The target is a DUF2087 domain-containing protein from Oscillospiraceae: MTAPELSAQEKERILRGAVSSLSPLRLKVLPSKTAKKLVVLEAVAELFYPGETYTQAEVNARLEEIYPDPVTLRRDLVDFHFLCRTSDGARYWRPEPMQK

The starting binder is a nanobody, numbered sequentially along its chain: QVQLQESGGGLVQAGGSLRLSCAASAADLLISSMGWYRQAPGKERAAAAAAFLFGNTYAADSVKGRFTISRDNAKNTVYLQMNSLKPEDTAVYYCAARLLFDSGLAYWGQGTQVTVSS

Structure prediction before any mutation:
């Protein structure tokens, strides 16, 4: 699932409103409204590299550096399809870019 | 919408050093990655090194330990420190950037020649 059809500039404004810092990334809020949430999740997904897999603990550790509730953030990333996982939760990965 | 200005290339003796820089003019857009590709005569363009918005970096095996990339997010500028240069590093070096929220678009500089003489 991708973020809504907003311009890159609009998405950046949403992200800047949700973070206390960009480098290193620190979220001050995870928006409750879906349109804004998707923008934030799109940016957070960049913490994970295409072609790599992660355990749940590795995912949580990366998310904990940026937000105090890594479990909620991880579940949203999966629910909105920014991360994939095995059904048993053993492995996580970013989905492939756009299909050919 | 994104313009890249490269500098720092030139001619250098083997074993020497050069520092490339690339400044992006992006009008308040976030750049998720900035880096350098290089193309030697008769070869395909290949990734040399990249720096990412959130602090991680990449370097190709052929340059690890010799090239160091760094990024100043406030200036949208990336620097490539090239040490222990070899004739095999001779290539046109292209700065490249990708926007955070439009990852399908890559922006390229005009290229800067690096020539390493023996």
């Amino acid at each position: 699932m991708t973020a809504p059809e907003l311009s890159a500039q609009e998405k950046e404004r949403i992200l800047r409103g949700a973070v206390s810092s960009l480098s290193p990334l620190r979220l001050k809020v995870l928006p409750s409204k879906t349109a804004k949430k998707l923008v934030v999740l799109e940016a957070v997904a960049e913490l994970f590299y295409p072609g790599e897999t992660y355990t749940q603990a590795e995912v949580n550790a990366r998310l904990e550096e940026i937000y105090p509730d890594p479990v909620t953030l991880r579940r949203d990333l999966v629910d909105f399809h920014f991360l994939c996982r095995t059904s048993d939760g053993a492995r996580y990965w970013r989905p492939e870019p756009m299909q050919k | 919408q994104v313009q890249l200005q490269e500098s720092g290339g030139g001619l250098v003796q083997a074993g020497g050093s050069l520092r490339l820089s690339c400044a992006a003019s992006a009008a308040d857009l976030l750049i998720s990655s900035m880096g350098w590709y290089r193309q030697a005569p008769g070869k395909e363009r290949a990734a040399a090194a990249a720096a990412f918005l959130f602090g991680n970096t990449y370097a190709a095996d052929s340059v690890k330990g010799r090239f160091t990339i760094s990024r100043d997010n406030a200036k949208n500028t990336v620097y490539l420190q090239m040490n222990s240069l070899k004739p095999e590093d001779t290539a046109v070096y292209y700065c490249a950037a990708r926007l955070l929220f439009d990852s399908g678009l890559a922006y390229w500089g005009q290229g800067t020649q690096v020539t390493v003489s023996s």

All structures and outcomes here come from computation rather than experiment.

Would F54L with L100R hurt binding? The binder's Phe54, in CDR2, rests on target Leu25, Ala43, Glu46 and Leu47, and its Leu100, in CDR3, touches target Ala43.

Prediction: Yes, the pair is predicted to hurt, so the starting sequence remains the working design. No reliable pose emerges, though a smaller side chain and a new charge may both suit this largely nonpolar patch poorly.

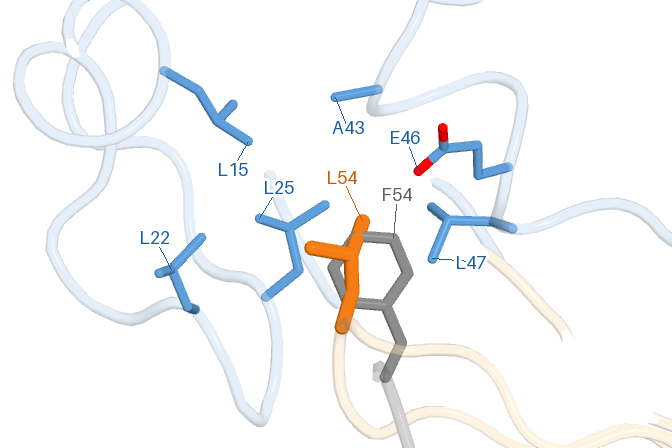
F54L beside target Leu25, Ala43, Glu46 and Leu47, with the old side chain gray, the new one orange and target residues blue. The close-ups each come from a single predicted structure, whose polar contacts are dashed; only those that persist from model to model count as bonds in the text.

Is L53K with F101Y an improvement or a regression? In CDR2, the binder's Leu53 backbone hydrogen-bonds to target Ser23. In CDR3, Phe101 lies against the target's helical Ala8, Lys11, Glu12, Leu15, Val39, Glu42 and Ala43.

Prediction: A regression in modelled binding. The pose is uncertain, and neither change can be blamed individually.

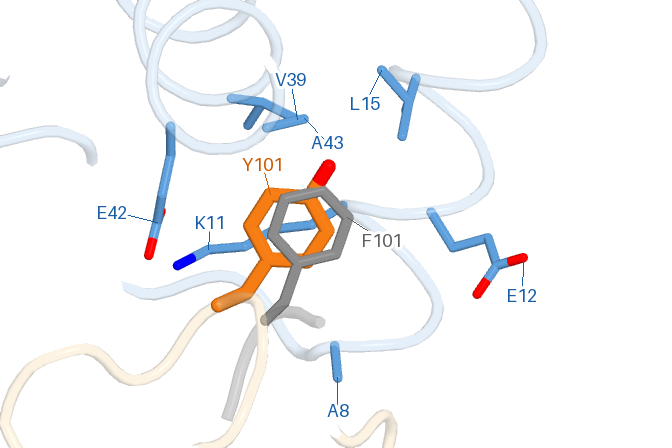
F101Y among target Lys11, Leu15, Val39 and Glu42.

Briefly: L29V with S33P, and binding? Both are in CDR1, where Leu29 grazes target Ala8, Gln9 and Glu12, and Ser33 has no lasting contact.

Prediction: Binding is expected to improve, and both changes enter the working design. Val29 has no lasting hold on the target, while Pro33 brushes target Glu46 and binder Phe52 gains packing there. Some contacts go, including binder Leu30's backbone hydrogen bond to target Glu12. Proline may help by stiffening the loop, but the contacts alone do not explain the gain.

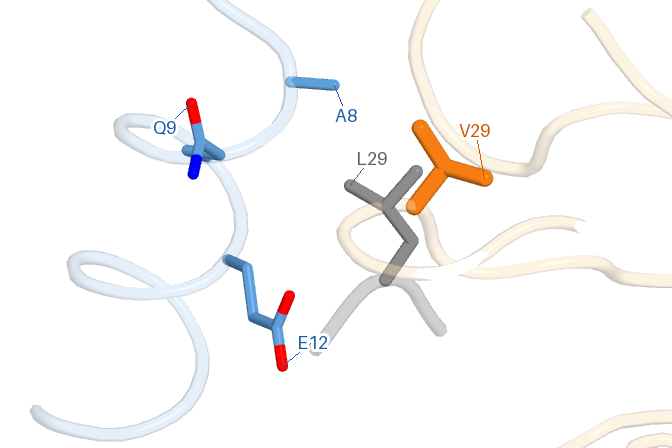
L29V near target Ala8, Gln9 and Glu12.

Claim: the S32R, F52K variant is predicted to bind better than the working design. Ser32 in CDR1 hydrogen-bonds to target Glu46, and Phe52 in CDR2 leans on target Glu46 and Tyr49. Agree or disagree?

Prediction: Disagree; it is expected to bind far worse, and it cannot be placed reliably. Positive charges near a glutamate look attractive, but they probably cannot replace a short hydrogen-bonding side chain and an aromatic face.

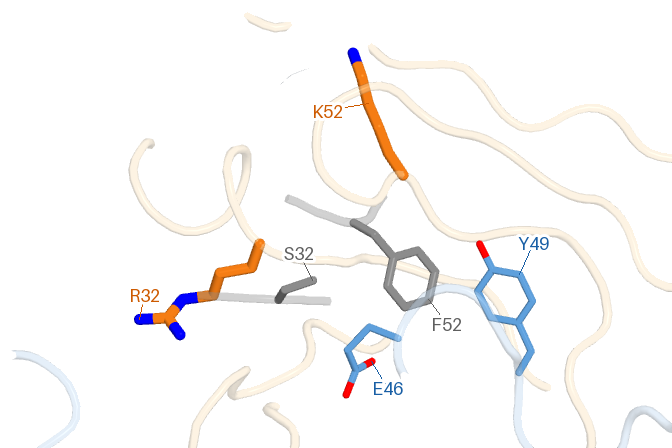
F52K and S32R beside target Glu46 and Tyr49.

Could you tell me whether L30S with F54L improves predicted affinity? Binder Leu30, in CDR1, touches target Glu12, and binder Phe54 now covers target Leu15, Leu22, Leu25, Ala43 and Glu46.

Prediction: No, computed affinity drops. Ser30 hydrogen-bonds to target Glu12 through backbone and side chain, but Leu54 packs only against target Leu25 and Leu47. The new bonds seem not to repay the lost hydrophobic coverage.

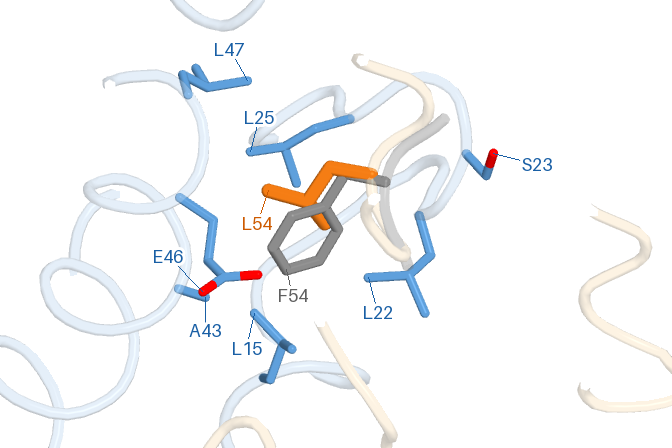
F54L among target Leu15, Leu22, Leu25 and Leu47.

L30F with L53R: good idea or bad idea for binding? Binder Leu30 rests on target Glu12, while binder Leu53 only skims target Leu22 and Ser23.

Prediction: Bad idea; modelled binding drops sharply. Phe30 spreads over target Glu12, Leu15, Arg16 and Leu22, and Arg53 hydrogen-bonds to target Ser23. Binder Asn56 loses its hydrogen bond to target Tyr49, which may matter, though the contacts hardly explain so large a fall.

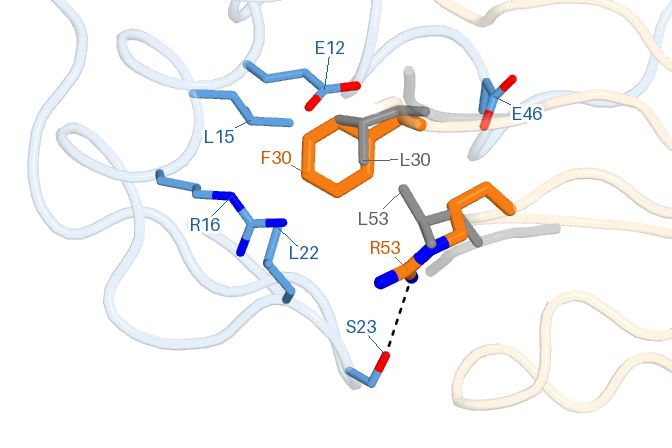
L30F and L53R with target Glu12, Arg16, Leu22 and Ser23.

Would N56K with T57Q, both in CDR2, hurt how the binder sticks? Asn56 hydrogen-bonds to the target's Glu46 backbone and to its Tyr49, also lying against that tyrosine. Thr57 bonds to the same tyrosine through its own backbone.

Prediction: Yes, it is predicted to hurt. Lys56 still touches target Tyr49, but those hydrogen bonds vanish and Gln57 makes no stable contact. The lysine also lands near target Arg62, where like charges probably repel.

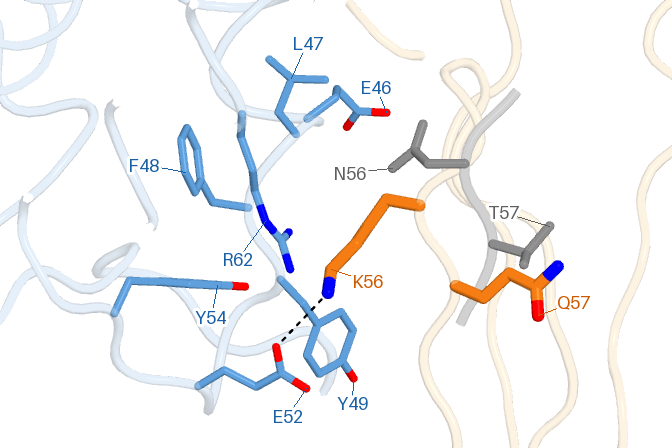
N56K and T57Q near target Glu46, Tyr49 and Arg62.

Is L30M with F101P an improvement or a regression? Binder Leu30 meets target Glu12, and binder Phe101 nestles among target Lys11, Leu15, Val39, Glu42 and Ala43.

Prediction: A large regression in computed binding, with no dependable pose. Proline removes the aromatic ring and constrains the CDR3 backbone, a plausible cause, although the methionine may contribute.

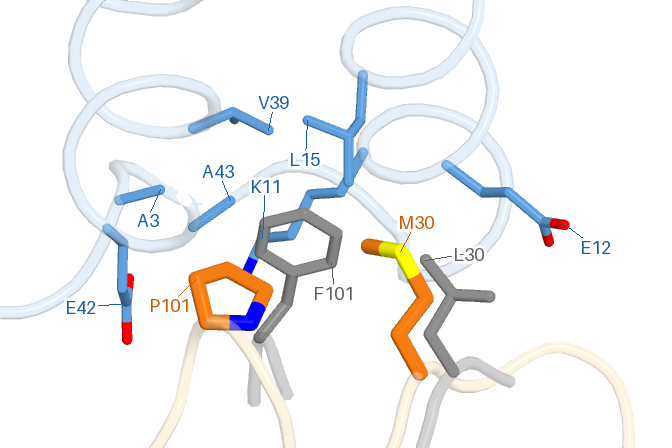
F101P and L30M with target Glu12, Leu15, Val39 and Glu42.

Briefly: F54L with Y58A, and binding? In CDR2, Phe54 covers the target patch around Leu22, Leu25 and Ala43, and Tyr58 lies against target Tyr49.

Prediction: The pair is expected to impair it severely. The model settles on no trustworthy arrangement, but removing two rings probably weakens packing at both sites.

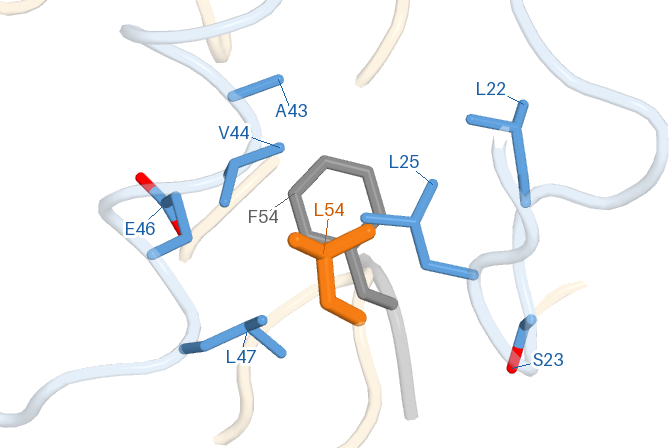
F54L beside target Leu22, Leu25, Ala43 and Leu47.

Claim: F54N with D102K gives better modelled binding than the working design. Binder Phe54 sits on the target's leucine-rich patch, while Asp102 in CDR3 has no persistent target partner. Agree or disagree?

Prediction: Disagree; predicted binding is worse. Asn54 touches only target Leu25 and Leu47, and Lys102 just reaches target Ala8. Hydrogen bonds form elsewhere to target Glu12 and Ser23, but binder Asn56 and Thr57 lose theirs to target Tyr49. A small polar amide is probably a poor cover for leucines.

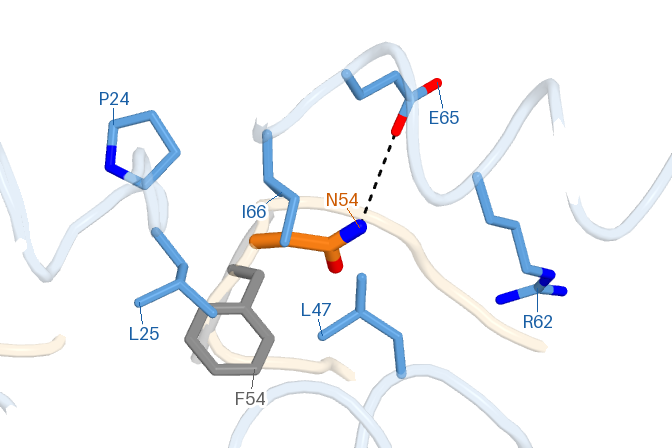
F54N near target Leu25 and Leu47, with the old binder laid onto the new pose.

Could you say whether L53I with F101H raises predicted affinity? Binder Leu53 grazes target Leu22 and Ser23, and binder Phe101 sits against target Lys11, Leu15, Val39, Glu42 and Ala43.

Prediction: No, computed affinity falls steeply, and the pose is too uncertain to show new contacts. Histidine's smaller, more polar ring may fit poorly against target Leu15 and Val39, though the isoleucine could share the blame.

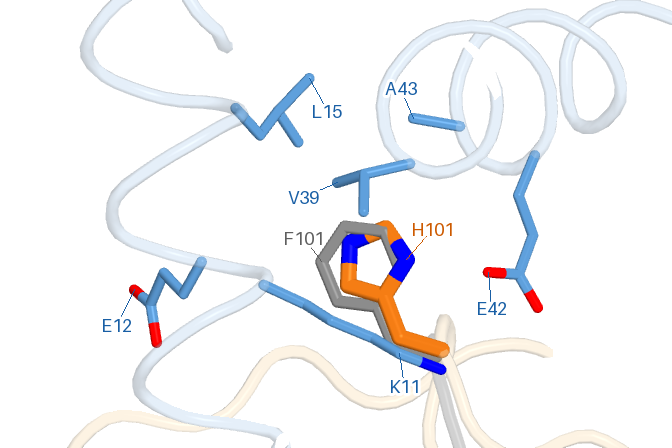
F101H among target Lys11, Leu15, Val39 and Glu42.

L53F with D102H: good idea or bad idea for binding? Binder Leu53 lightly contacts target Leu22 and Ser23, and binder Asp102 has no regular contact with the target.

Prediction: Bad idea; binding is expected to drop. Phe53 settles against both target residues and framework Asn73 gains a hydrogen bond to target Ser23, while His102 stays free. Binder Asn56 and Thr57 again lose their bonds to target Tyr49, suggesting an unfavorable trade between the two sites.

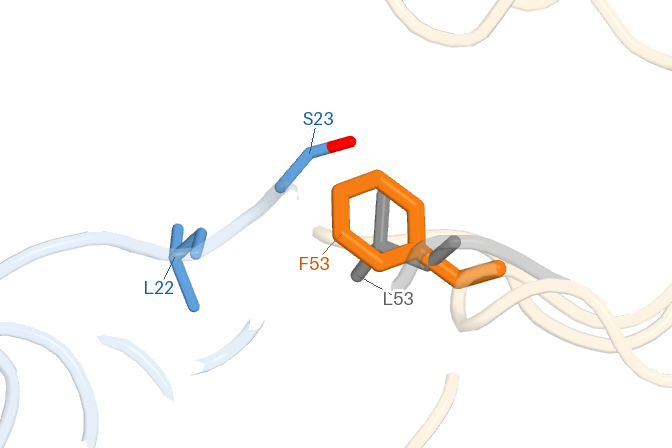
L53F beside target Leu22 and Ser23.

Would L53K with N56S hurt how the binder sticks? Binder Leu53 skims target Leu22 and Ser23, while binder Asn56 hydrogen-bonds to target Tyr49 and the backbone of target Glu46.

Prediction: No, it is actually predicted to help, and both changes join the working design. The pose shifts, and the Lys53 backbone now bonds to target Glu46. Ser56 hydrogen-bonds to target Arg94 and to the backbones of target Glu46 and Phe48, and it rests against target Phe48 and Tyr49. Some other contacts with target Tyr49 go, but binder Phe52 reaches target Pro50 and binder Ala50 reaches target Met98. The short serine may let CDR2 draw closer to the target's backbone, although its effect cannot be separated from the lysine's.

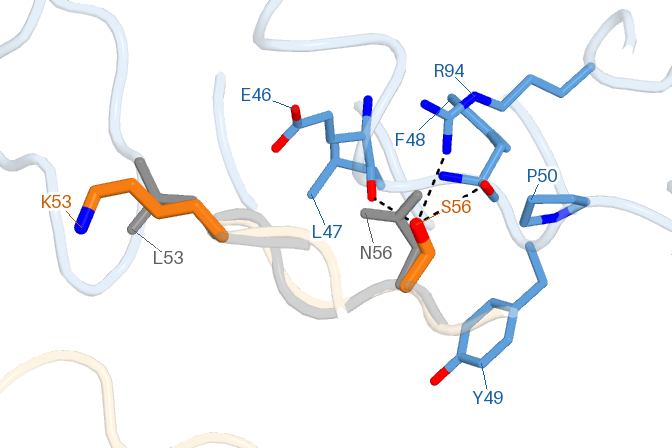
N56S and L53K near target Glu46, Phe48, Tyr49 and Arg94, with the old binder laid onto the new pose.

Is F52W with Y58R an improvement or a regression? Binder Phe52 now lies against target Glu46, Pro50, Arg94 and Pro97, and binder Tyr58 against target Pro50 and Met98.

Prediction: A large regression in modelled binding. Trp52 touches target Glu46 and Tyr49, and Arg58 hydrogen-bonds to that tyrosine, but neither keeps the proline contacts. Binder Tyr37 loses its bond to the backbone of target Gln99, and binder Ala50 leaves target Met98. The larger ring, the new charge or both probably pry the binder off this stretch near the target's C-terminus.

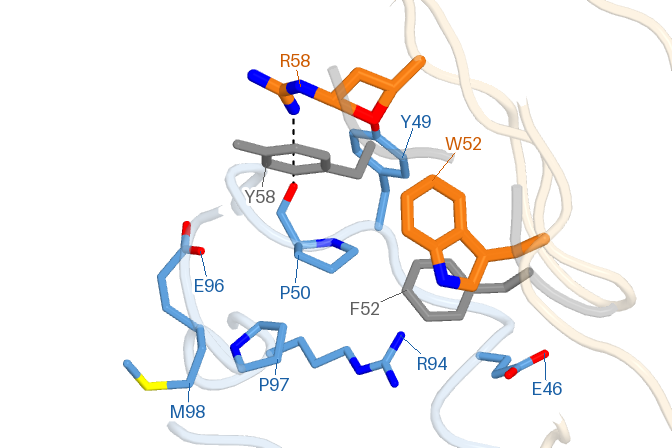
F52W and Y58R with target Glu46, Tyr49, Pro50 and Met98.

Briefly: L30F, F52G and S56N together, and binding? Binder Leu30 contacts target Glu12, binder Phe52 spans target Glu46, Pro50, Arg94 and Pro97, and binder Ser56 bonds to target Glu46, Phe48 and Arg94.

Prediction: They are predicted to impair it greatly. In a shifted pose, Phe30 extends to target Leu15 and Leu22, but Gly52 has no lasting contact and Asn56 hydrogen-bonds only to the backbone of target Glu46. Binder Ser32 loses its bond to that glutamate, and contacts with target Met98 and Gln99 also go. The missing ring and thinner hydrogen-bond network probably outweigh any added packing.

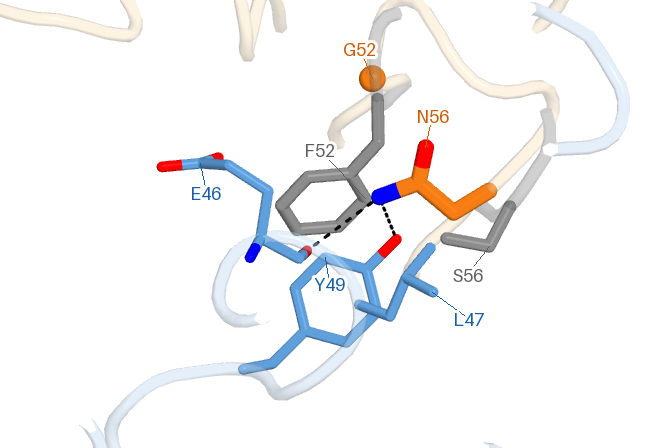
S56N and F52G near target Glu46, Leu47 and Tyr49, with the old binder laid onto the new pose.

Claim: the F54D, S56Y variant is predicted to bind better than the working design. Binder Phe54 covers target Leu15, Leu22, Leu25, Ala43 and Glu46, and binder Ser56 tucks against the target's backbone at Glu46 and Phe48. Agree or disagree?

Prediction: Disagree; computed binding is far worse, and no clear pose forms. Aspartate would put a charge among leucines and beside a glutamate, while tyrosine is probably too bulky for the serine's place. Either could be responsible.

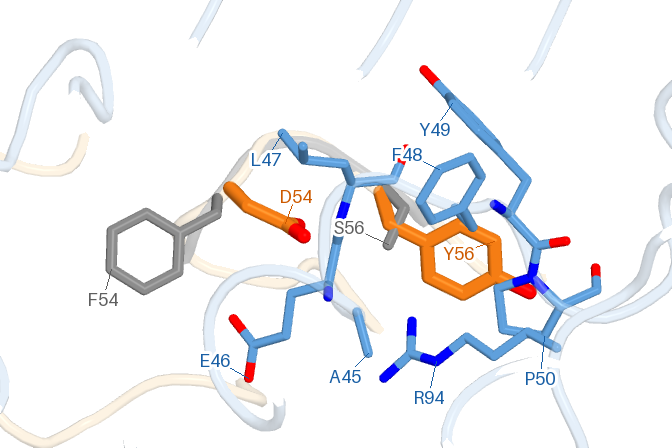
S56Y and F54D near target Glu46, Phe48, Tyr49 and Arg94, with the variant laid onto the earlier design's pose.

Could you tell me whether D28T, T57I and F101Y together improve predicted affinity? Asp28 in CDR1 grazes target Glu12, and Thr57 in CDR2 brushes target Tyr49 and Pro50. Phe101 in CDR3 lies among target Ala8, Lys11, Glu12, Leu15, Val39 and Glu42.

Prediction: Yes, modelled affinity improves greatly, and all three changes enter the working design. Tyr101 keeps the ring's packing and adds a hydrogen bond to the backbone of target Val39. Ile57 settles on target Tyr49, Thr28 lightly meets target Glu12 and Arg16, and framework Tyr37 gains contact with target Lys100. The new bond, the added packing and the removal of a negative charge near target Glu12 may each contribute. F101Y with L53K fares worse in the starting design, so their value seems to depend on the surrounding sequence and pose.

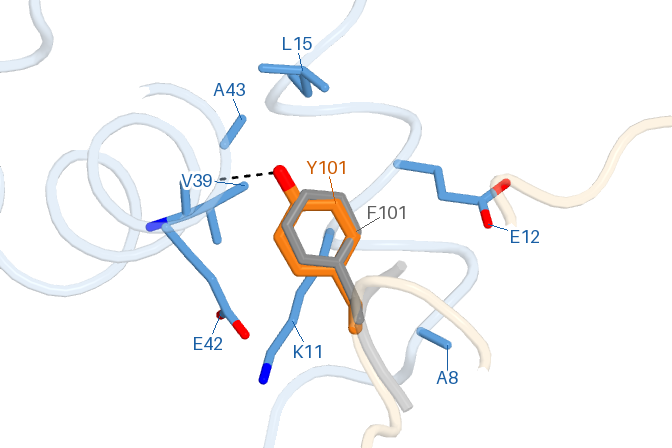
F101Y among target Lys11, Leu15, Val39 and Glu42.

S56T with Y101I: good idea or bad idea for binding? Binder Ser56 bonds to target Glu46, Phe48 and Arg94, while binder Tyr101 rests on the target's helices and bonds to the backbone of target Val39.

Prediction: Bad idea; predicted binding drops sharply, and the variant cannot be placed with confidence. Isoleucine has neither the ring nor the hydroxyl, and threonine's extra methyl group may crowd a close fit, so either change could be the cause.

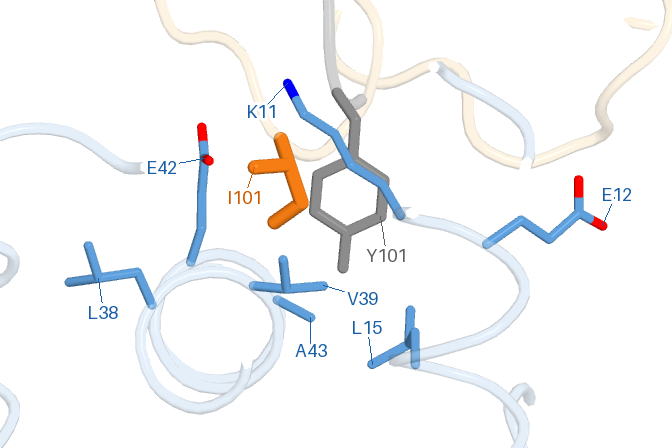
Y101I among target Lys11, Leu15, Val39 and Glu42.

The best design overall carries D28T, L29V, S33P, L53K, N56S, T57I and F101Y, and is predicted to bind far better than the start, with a confidently modelled interface: QVQLQESGGGLVQAGGSLRLSCAASAATVLISPMGWYRQAPGKERAAAAAAFKFGSIYAADSVKGRFTISRDNAKNTVYLQMNSLKPEDTAVYYCAARLLYDSGLAYWGQGTQVTVSS

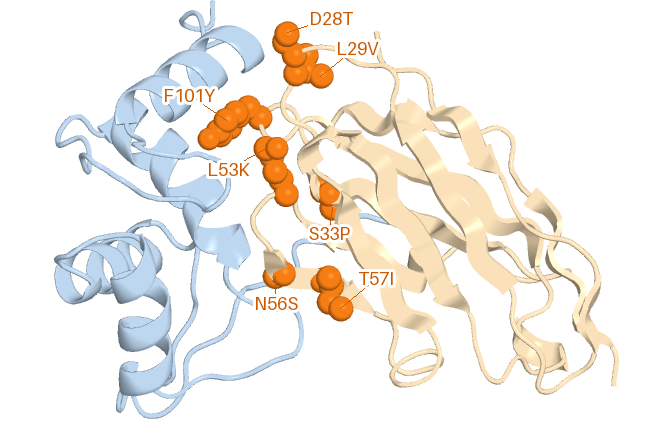
The whole final complex, with the target pale blue, the binder pale orange and the side chains that differ from the start as orange spheres.

The predictions favor a binder with two aromatic anchors. Phenylalanine at position 54 covers target Leu15, Leu22, Leu25 and Ala43. Position 101 suits a six-membered aromatic ring against the target's helices, and in the final pose tyrosine also bonds to the backbone of target Val39.

They also favor a small hydrogen-bonding serine at position 56, close to the target's backbone at Glu46 and Phe48. Binder Ser32 and the backbone at binder positions 53 and 54 hold the same glutamate. Around these, binder Phe52, Ile57 and Tyr58 supply nonpolar surface for target Tyr49, Pro50, Pro97 and Met98, while binder Tyr37, Arg98 and Ser103 hydrogen-bond to target Gln99.

The predictions disfavor smaller side chains at 54 and 101, anything larger than serine at 56, and the tested replacements for the rings at 52 and 58. Extra contact with target Leu22 and Ser23 from bulky residues at 30 or 53 does not appear to pay when bonds around target Glu46 and Tyr49 are lost. Because every variant combines changes, each of these single-position preferences remains an inference.